The target is an arylamine N-acetyltransferase family protein from Streptomyces.

Target sequence: MLSASKTQQYLRRLGLPAPRAPSVAGLFALHRAHVEQVPYETLEIQLGRPTTVDPYESADRIMRGRGGYCYHLNGAFATLLTTLGYEVQWHVAGLQPDAGMPAGANGNHVALTVECEGRTWFADVGLADALHEPMPLREGTYQQGLMTFGLRPSAAEPGGWRFDHDPKDPSREWTS

Starting minibinder sequence: LAEYIRAAIRGDASSDVVIGPPLTPEQTAFLFRFASAVTRGDEDEIRELERRAPEVVPFIPRR

Here is the predicted structure of the unmutated complex.
Amino acid sequence: MLSASKTQQYLRRLGLPAPRAPSVAGLFALHRAHVEQVPYETLEIQLGRPTTVDPYESADRIMRGRGGYCYHLNGAFATLLTTLGYEVQWHVAGLQPDAGMPAGANGNHVALTVECEGRTWFADVGLADALHEPMPLREGTYQQGLMTFGLRPSAAEPGGWRFDHDPKDPSREWTS
Amino acid sequence: LAEYIRAAIRGDASSDVVIGPPLTPEQTAFLFRFASAVTRGDEDEIRELERRAPEVVPFIPRR
Repeated sequence: MLSASKTQQYLRRLGLPAPRAPSVAGLFALHRAHVEQVPYETLEIQLGRPTTVDPYESADRIMRGRGGYCYHLNGAFATLLTTLGYEVQWHVAGLQPDAGMPAGANGNHVALTVECEGRTWFADVGLADALHEPMPLREGTYQQGLMTFGLRPSAAEPGGWRFDHDPKDPSREWTS
Repeated sequence: LAEYIRAAIRGDASSDVVIGPPLTPEQTAFLFRFASAVTRGDEDEIRELERRAPEVVPFIPRR
């Protein structure tokens, strides 16, 4: 759990007032602000200035104006959400490669679901070019701005889900 | 597992995501410790954690 002081600092970093209680509107606002304000970055790692991905250390990094990759970003975000009273679940996940890595939830990514107002929400602030706001964890096609996303049961991970970026792109075949 | 995380850090994967099962608290702590070791380049810890991975997170593909 973050201290009250650090929670306030994190919310200031996102440009948000403290919400009073968990709500879908609050979750959406937090997610949007995080994606808009906190960069996906790996430069420090590549320059030999490594970090941990400990969720509390990642939150401190974000409060200082830095970003990270998926473990940093979703780690910190989950800690903030949990501190604010949201019911957060961690999921093993996998960014899907074009080649060379196993398909499925291979552990190169972590994702979140949040139970709020009687629905399970897929949340992920750790993607470089994707999810702006949460979406229902339910099969469908979803529009966020000009982007169209797909969510469907995974063929590669029984009982899991596949999130697809831009399912209507003519250069991409939607397969499961 | 270490090579999967390194590939993500290098940007060698798309934004399409497969979302797997919920993690227990033990499995979550393990994955964050593993990813932290990879991010720091702590090869001794990576080797130890890879040895333990089949027991803690058996659903992750090996190699």

All structures here are modeled, and every effect on binding is a prediction drawn from them rather than a measurement.

The first mutant changes binder Gly20 to Gln, which is predicted to weaken the interaction with the target. Gly20 lies in the binder's strand and forms backbone hydrogen bonds with target His91 and Val92. Gln keeps these, touches target Val92 and Ala105, and hydrogen bonds to Glu157. However, neighboring binder Pro21 loses its backbone bond to Val92, suggesting that the added side chain disturbs strand pairing. The starting design remains the parent sequence.

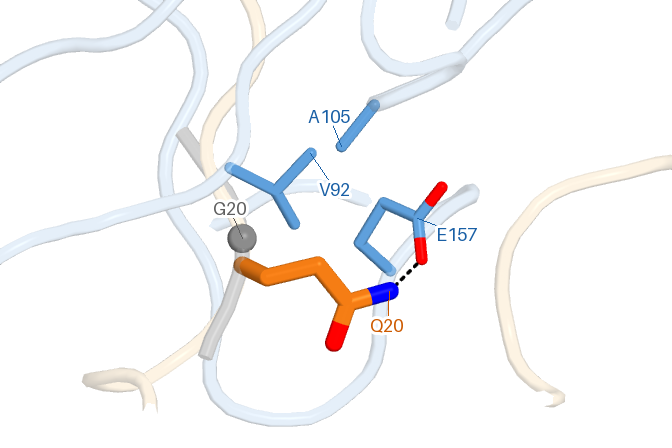
Binder Gly20 to Gln, with the old residue in gray, the new side chain in orange, and target Val92, Ala105 and Glu157 in blue. The close-ups each come from a single predicted structure, whose polar contacts are dashed; only those that persist from model to model count as bonds in the text.

With binder Pro21 to Arg, predicted target engagement improves relative to the parent sequence. Arg keeps the strand's backbone bond to target Val92 but gives up proline's close contacts with Val92 and Glu157. Elsewhere, binder Leu23 gains a backbone hydrogen bond to target Gln89, and binder Arg40 reaches target Pro50. Removing proline's constraining ring may let the strand settle better, although no new Arg21 contact explains the gain. Arg21 is carried forward.

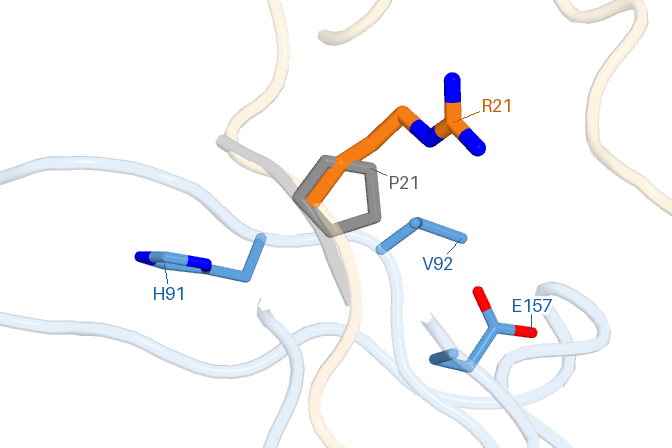
Binder Pro21 to Arg, beside target His91, Val92 and Glu157.

Predicted binding deteriorates after binder Ser36, in the second helix, is changed to Trp. Serine touches target Thr52 and hydrogen bonds to the backbone of Val53. Tryptophan spreads across target Pro50, Thr51 and Thr52 but loses that bond, while binder Ile5 parts from target Tyr69. A small polar anchor seems more useful here than a broad aromatic surface, and Ser36 stays.

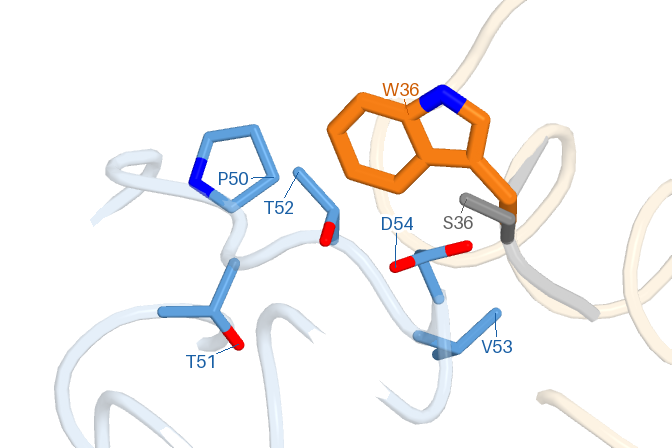
Binder Ser36 to Trp, along the target loop from Pro50 to Asp54.

The binder bearing Val17 to Ile and Gly20 to Asp is expected to hold the target less well than the parent sequence. Ile17 retains the strand's contacts with target Leu127 and Phe163 and adds His109. Asp20 keeps its backbone bonds but places a negative charge beside target Glu157. Repulsion is a plausible cause, though the mutations are not tested separately. Neither is kept.

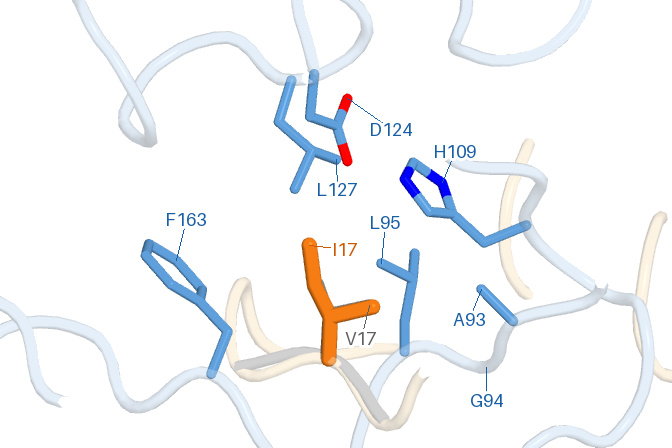
Binder Val17 to Ile, among target residues including His109, Leu127 and Phe163.

The binder Leu23 to Tyr mutant is severely impaired in predicted binding. In the loop after the strand, Leu23 rests against target Trp90, His91 and Val92. Tyr touches the same residues and keeps the backbone bond to Trp90, but loses the one to Gln89. These modest changes do not explain so large a drop; the rigid ring may fit poorly in a space that suits leucine. Leu23 stays.

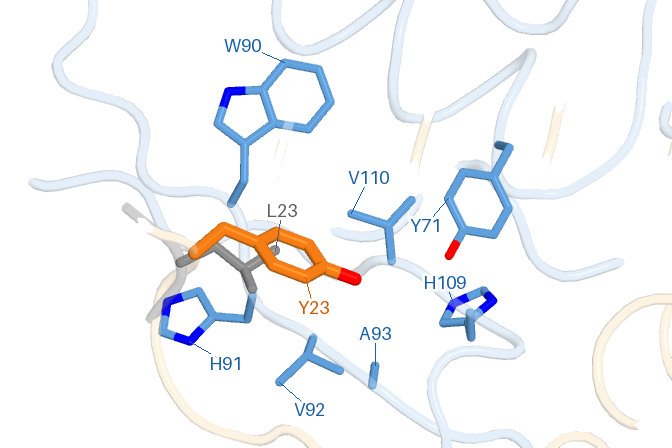
Binder Leu23 to Tyr, near target Trp90, His91, Val92 and Val110.

Binder Ala13 to Val, Thr28 to Arg and Arg40 to Lys are evaluated together, and the prediction is favorable. Loop residue Ala13 has no consistent target contact in the parent sequence, whereas Val meets the nonpolar side chain of target Leu95. In the second helix, Arg28 lies against target Trp90 as Thr did, and Lys40 adds target Thr51 to the existing Pro50 contact. Better packing may contribute, but no single mutation can be credited. The gain comes despite losing binder Leu23's bond to target Gln89, so that bond appears dispensable. All three mutations join the parent sequence.

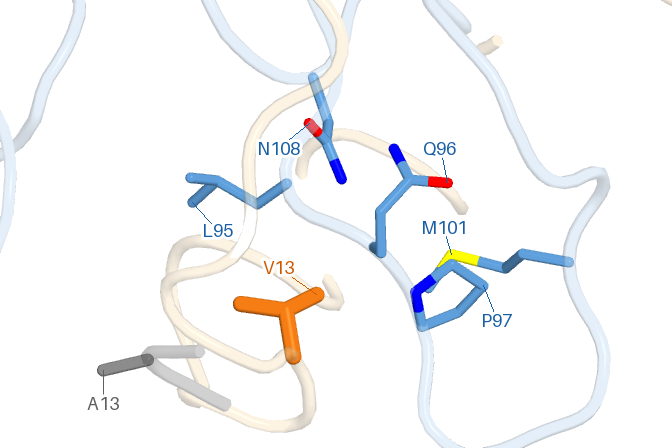
Binder Ala13 to Val, near target Leu95, Gln96 and Pro97, with the old binder laid onto the new pose.

Changing binder Ile9 to Arg weakens the modeled interaction. From the first helix, isoleucine fits against target Thr42, Ile45 and Tyr69. Arginine retains only Tyr69, and binder Thr39 also loses touch with target Val53. This largely nonpolar patch probably suits a compact hydrophobic side chain better than a long charged one. Ile9 stays.

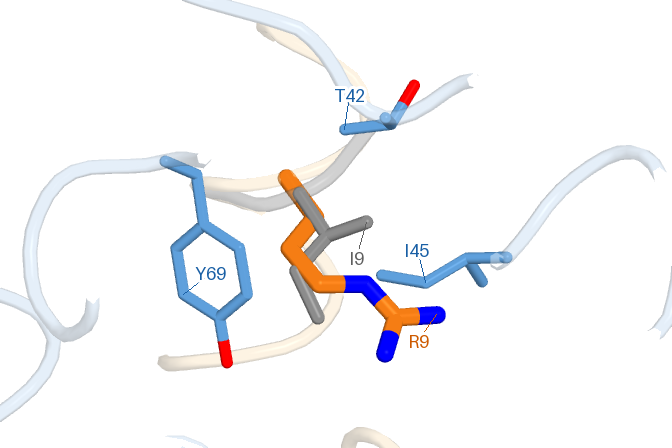
Binder Ile9 to Arg, facing target Thr42, Ile45 and Tyr69.

With binder Leu23 to His and Lys40 to Glu, predicted engagement is reduced. His23 keeps leucine's partners, reaches target Val110 and hydrogen bonds to the backbone of Val92. Glu40 adds target Thr52 to Pro50 and Thr51, while binder Pro61 leaves target Asn106. The extra contacts do not explain the decline. Burying a polar ring may be costly, but the charge reversal could also matter. Both mutations are discarded.

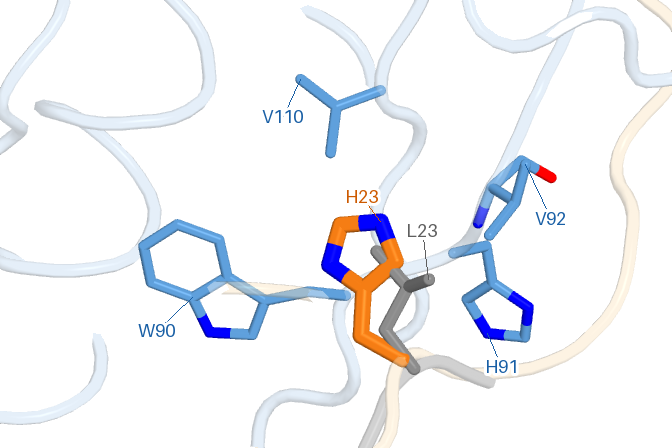
Binder Leu23 to His, beside target Trp90, His91, Val92 and Val110.

Computed binding deteriorates after binder Ala35 to Glu. Alanine sits in the second helix against target Tyr71. Glutamate extends to target Val53 and Tyr69 and hydrogen bonds to the latter. Meanwhile, binder Thr39 loses its own bond to Tyr69 and its Val53 contact, bonding instead to the backbone of target Thr51, and binder Ile5 leaves Tyr69. The larger, charged residue appears to displace useful interactions, so Ala35 stays.

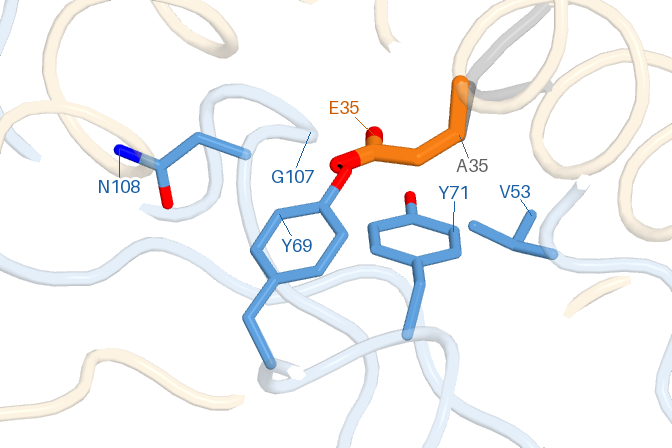
Binder Ala35 to Glu, near target Val53, Tyr69 and Tyr71.

The binder bearing Phe59 to Met is expected to hold the target about as well as the parent sequence. Both side chains touch target Val92 from the C-terminal loop, and binder Ser15 gains a hydrogen bond to target Asp129 in the mutant. A flexible hydrophobic residue can apparently stand in for the aromatic ring. With no clear gain, Phe59 is retained.

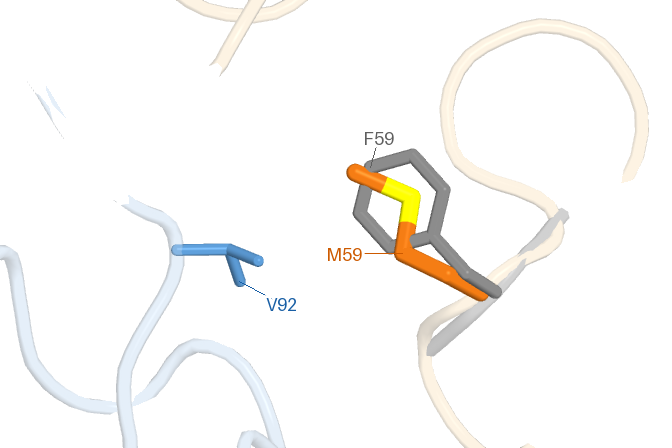
Binder Phe59 to Met, next to target Val92.

The mutant combining binder Ser15 to Glu, Val18 to Ile and Arg21 to Tyr is impaired in predicted binding. Loop residue Ser15 only grazes the target, whereas Glu contacts target Leu127 and Ala128 and hydrogen bonds to the backbones of Ala128 and Asp129. In the strand, Ile18 adds target Ser154 and Arg162 to valine's partners, and Tyr21 leans on target Val92. These added contacts leave the decline unexplained, and none of the mutations is adopted.

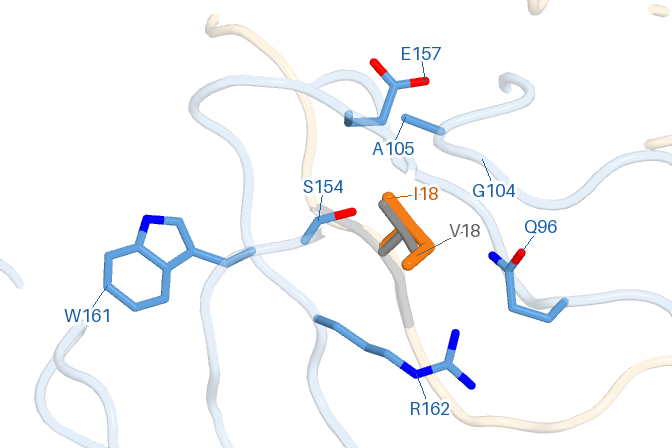
Binder Val18 to Ile, among target residues including Gln96, Ser154, Glu157 and Arg162.

Binder Ile9 to His and Lys40 to Tyr are evaluated together, and the prediction is unfavorable. His9 keeps target Ile45 and Tyr69 and hydrogen bonds to Tyr69, but loses Thr42. The new binder Tyr40 adds target Thr52. Binder Ile5 and Thr39 both lose packing against Tyr69, and Thr39 also leaves target Val53. As with Arg9, a polar replacement may unsettle this cluster, though position 40 could share responsibility. The parent sequence is unchanged.

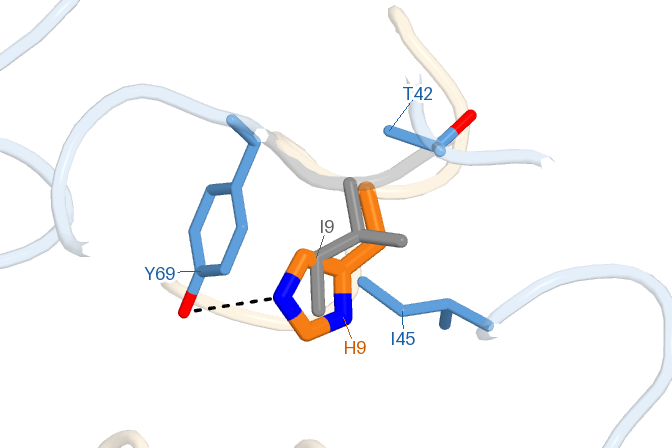
Binder Ile9 to His, facing target Thr42, Ile45 and Tyr69.

Changing binder Ile19 to Asn greatly weakens the predicted interaction. Isoleucine projects from the strand into a pocket formed by target His91, Ala111, Phe122 and Trp161, while its backbone pairs with Trp161. The mutant yields no reliable bound structure, so its contacts cannot be interpreted. Replacing a buried hydrocarbon with a polar amide probably removes a central anchor. Ile19 stays.

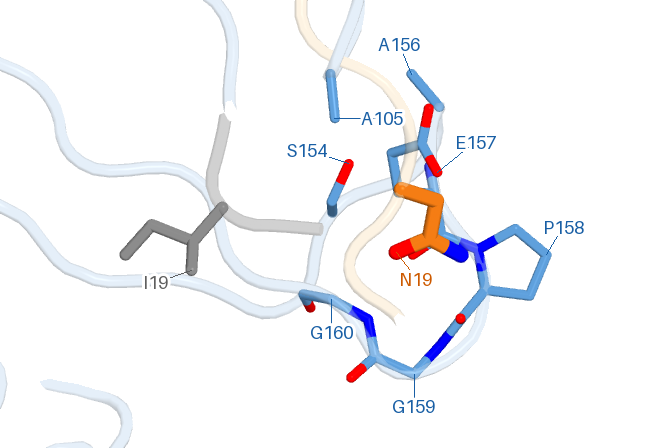
Binder Ile19 to Asn, with the mutant laid onto the earlier design's pose near target Ala105, Ser154 and Ala156 to Gly160.

With binder Val18 to Tyr and Leu23 to Glu, predicted engagement falls. Tyr18 reaches target Ala103 and hydrogen bonds to Arg162, but abandons Gln96, Ala105 and Glu157. Binder Ser14 and Asp16 each lose a hydrogen bond to the backbone of target Gln96. Glu23 keeps leucine's partners while bringing a charge against target Trp90 and Val92. Either disturbed backbone bonding or charge burial could account for the result, and neither mutation is kept.

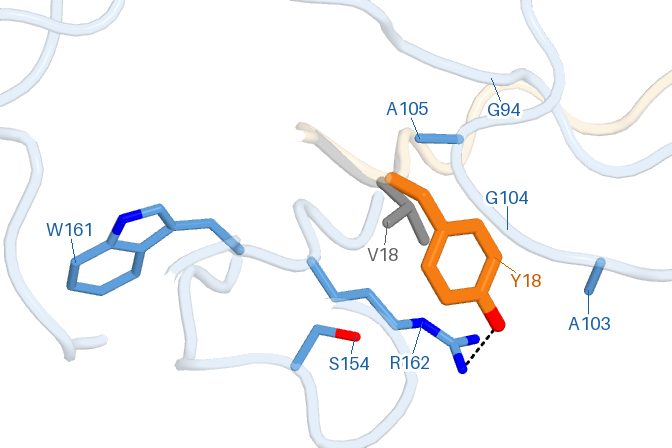
Binder Val18 to Tyr, near target Ala103, Gly104, Ala105 and Arg162.

Predicted binding improves after binder Ala8 to Val and Ile60 to Leu. In the first helix, Ala8 touches only target Asn108, whereas Val also reaches Tyr69 and Leu95. In the C-terminal loop, Leu60 keeps target Asn106 but gives up Val92, and binder Ile9 loses target Thr42. Filling nonpolar space at position 8 is an attractive explanation, although its contribution is not isolated. Both mutations enter the parent sequence.

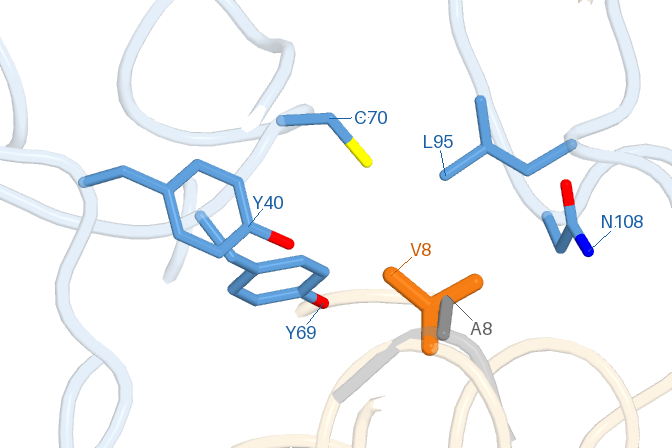
Binder Ala8 to Val, among target residues including Tyr69, Leu95 and Asn108.

The binder bearing Leu23 to Val is expected to hold the target about as well as the parent sequence. Valine loses target His91 but preserves the Trp90 and Val92 contacts and the backbone bond to Trp90. Elsewhere, binder Tyr4 and Pro61 meet target Pro102, and binder Ala7 meets target Met101. Set beside the Tyr mutant, this suggests that a smaller aliphatic residue is easier to accommodate than a large ring. Leu23 is retained.

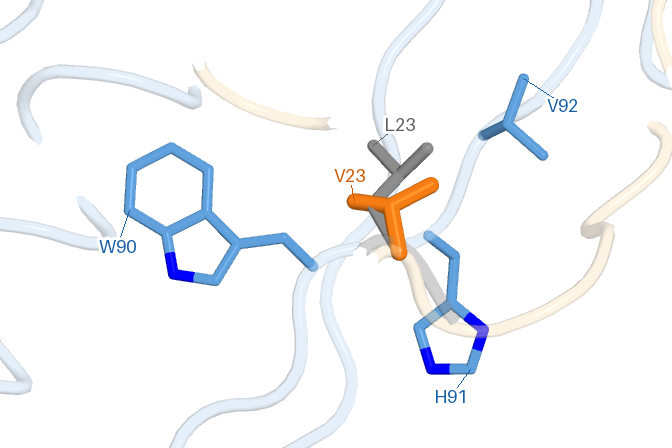
Binder Leu23 to Val, beside target Trp90, His91 and Val92.

The mutant combining binder Leu1 to Lys, Leu23 to Glu and Thr39 to Tyr is severely impaired in predicted binding. In the parent sequence, Leu1 touches target Gly107, Leu23 covers target Trp90 to Val92, and Thr39 nestles among target Ile45, Val53 and Tyr69, hydrogen bonding to Tyr69. No dependable complex emerges for the mutant. Crowding at position 39 and charge burial at 23 are plausible causes, but the three effects cannot be separated. All are discarded.

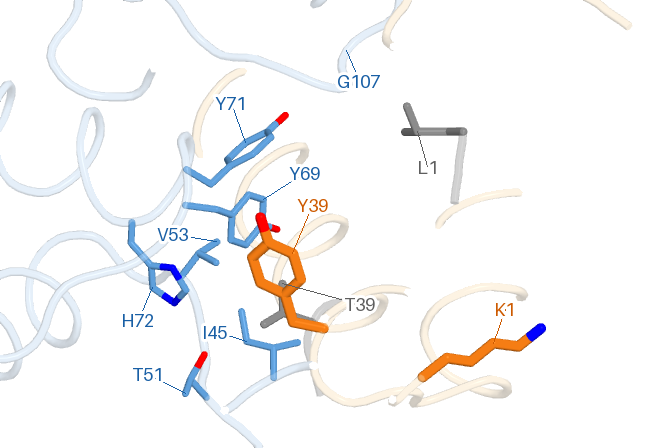
Binder Thr39 to Tyr and Leu1 to Lys, with the mutant laid onto the earlier design's pose near target Ile45, Val53, Tyr69 and Gly107.

The best design overall carries Ala8 to Val, Ala13 to Val, Pro21 to Arg, Thr28 to Arg, Arg40 to Lys and Ile60 to Leu. It is predicted to bind far better than the starting design, and its interface is modeled with confidence.

Final sequence: LAEYIRAVIRGDVSSDVVIGRPLTPEQRAFLFRFASAVTKGDEDEIRELERRAPEVVPFLPRR

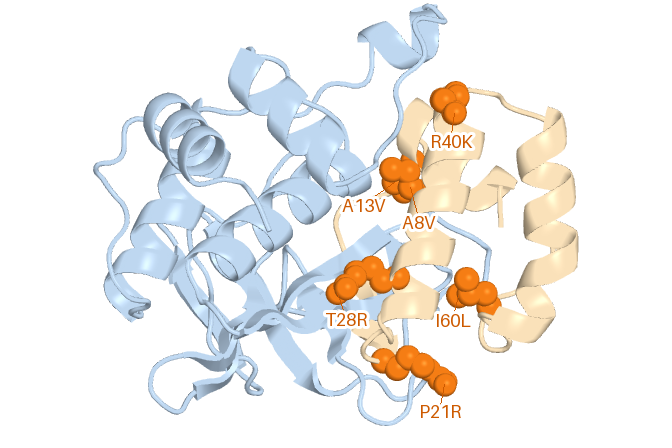
The final complex, with the target in pale blue, the binder in pale orange, and side chains that differ from the start as orange spheres.

For this target, the predictions favor a binder strand, residues 17 to 21, whose backbone pairs with target Val92, Gly94, Trp161 and Phe163. Hydrophobic Ile19 appears to anchor it, with Val17 and Val18 alongside. Gly is preferred at binder position 20 and Arg over Pro at 21, while position 23 suits an aliphatic Leu or Val against target Trp90 and Val92.

Around the strand, the favored design places compact hydrophobic binder residues Val8, Ile9 and Val13 over target Ile45, Tyr69 and Leu95, although both valines arrive with other mutations. The binder's second helix sets Phe32, never varied here, among target Val53, Tyr71 and Trp90. It keeps small residues nearby: Ala35 for close packing, and Ser36 and Thr39 for hydrogen bonds to target Val53 and Tyr69. Binder position 59 accepts Phe or Met.

The predictions argue against polar replacements at binder positions 9 and 19, a large ring at 23, bulk at 20, 35 or 36, and, less certainly, charge at 23 or an acid beside target Glu157. Added contacts alone are a poor guide, especially when they come at the expense of existing hydrogen bonds and close nonpolar packing.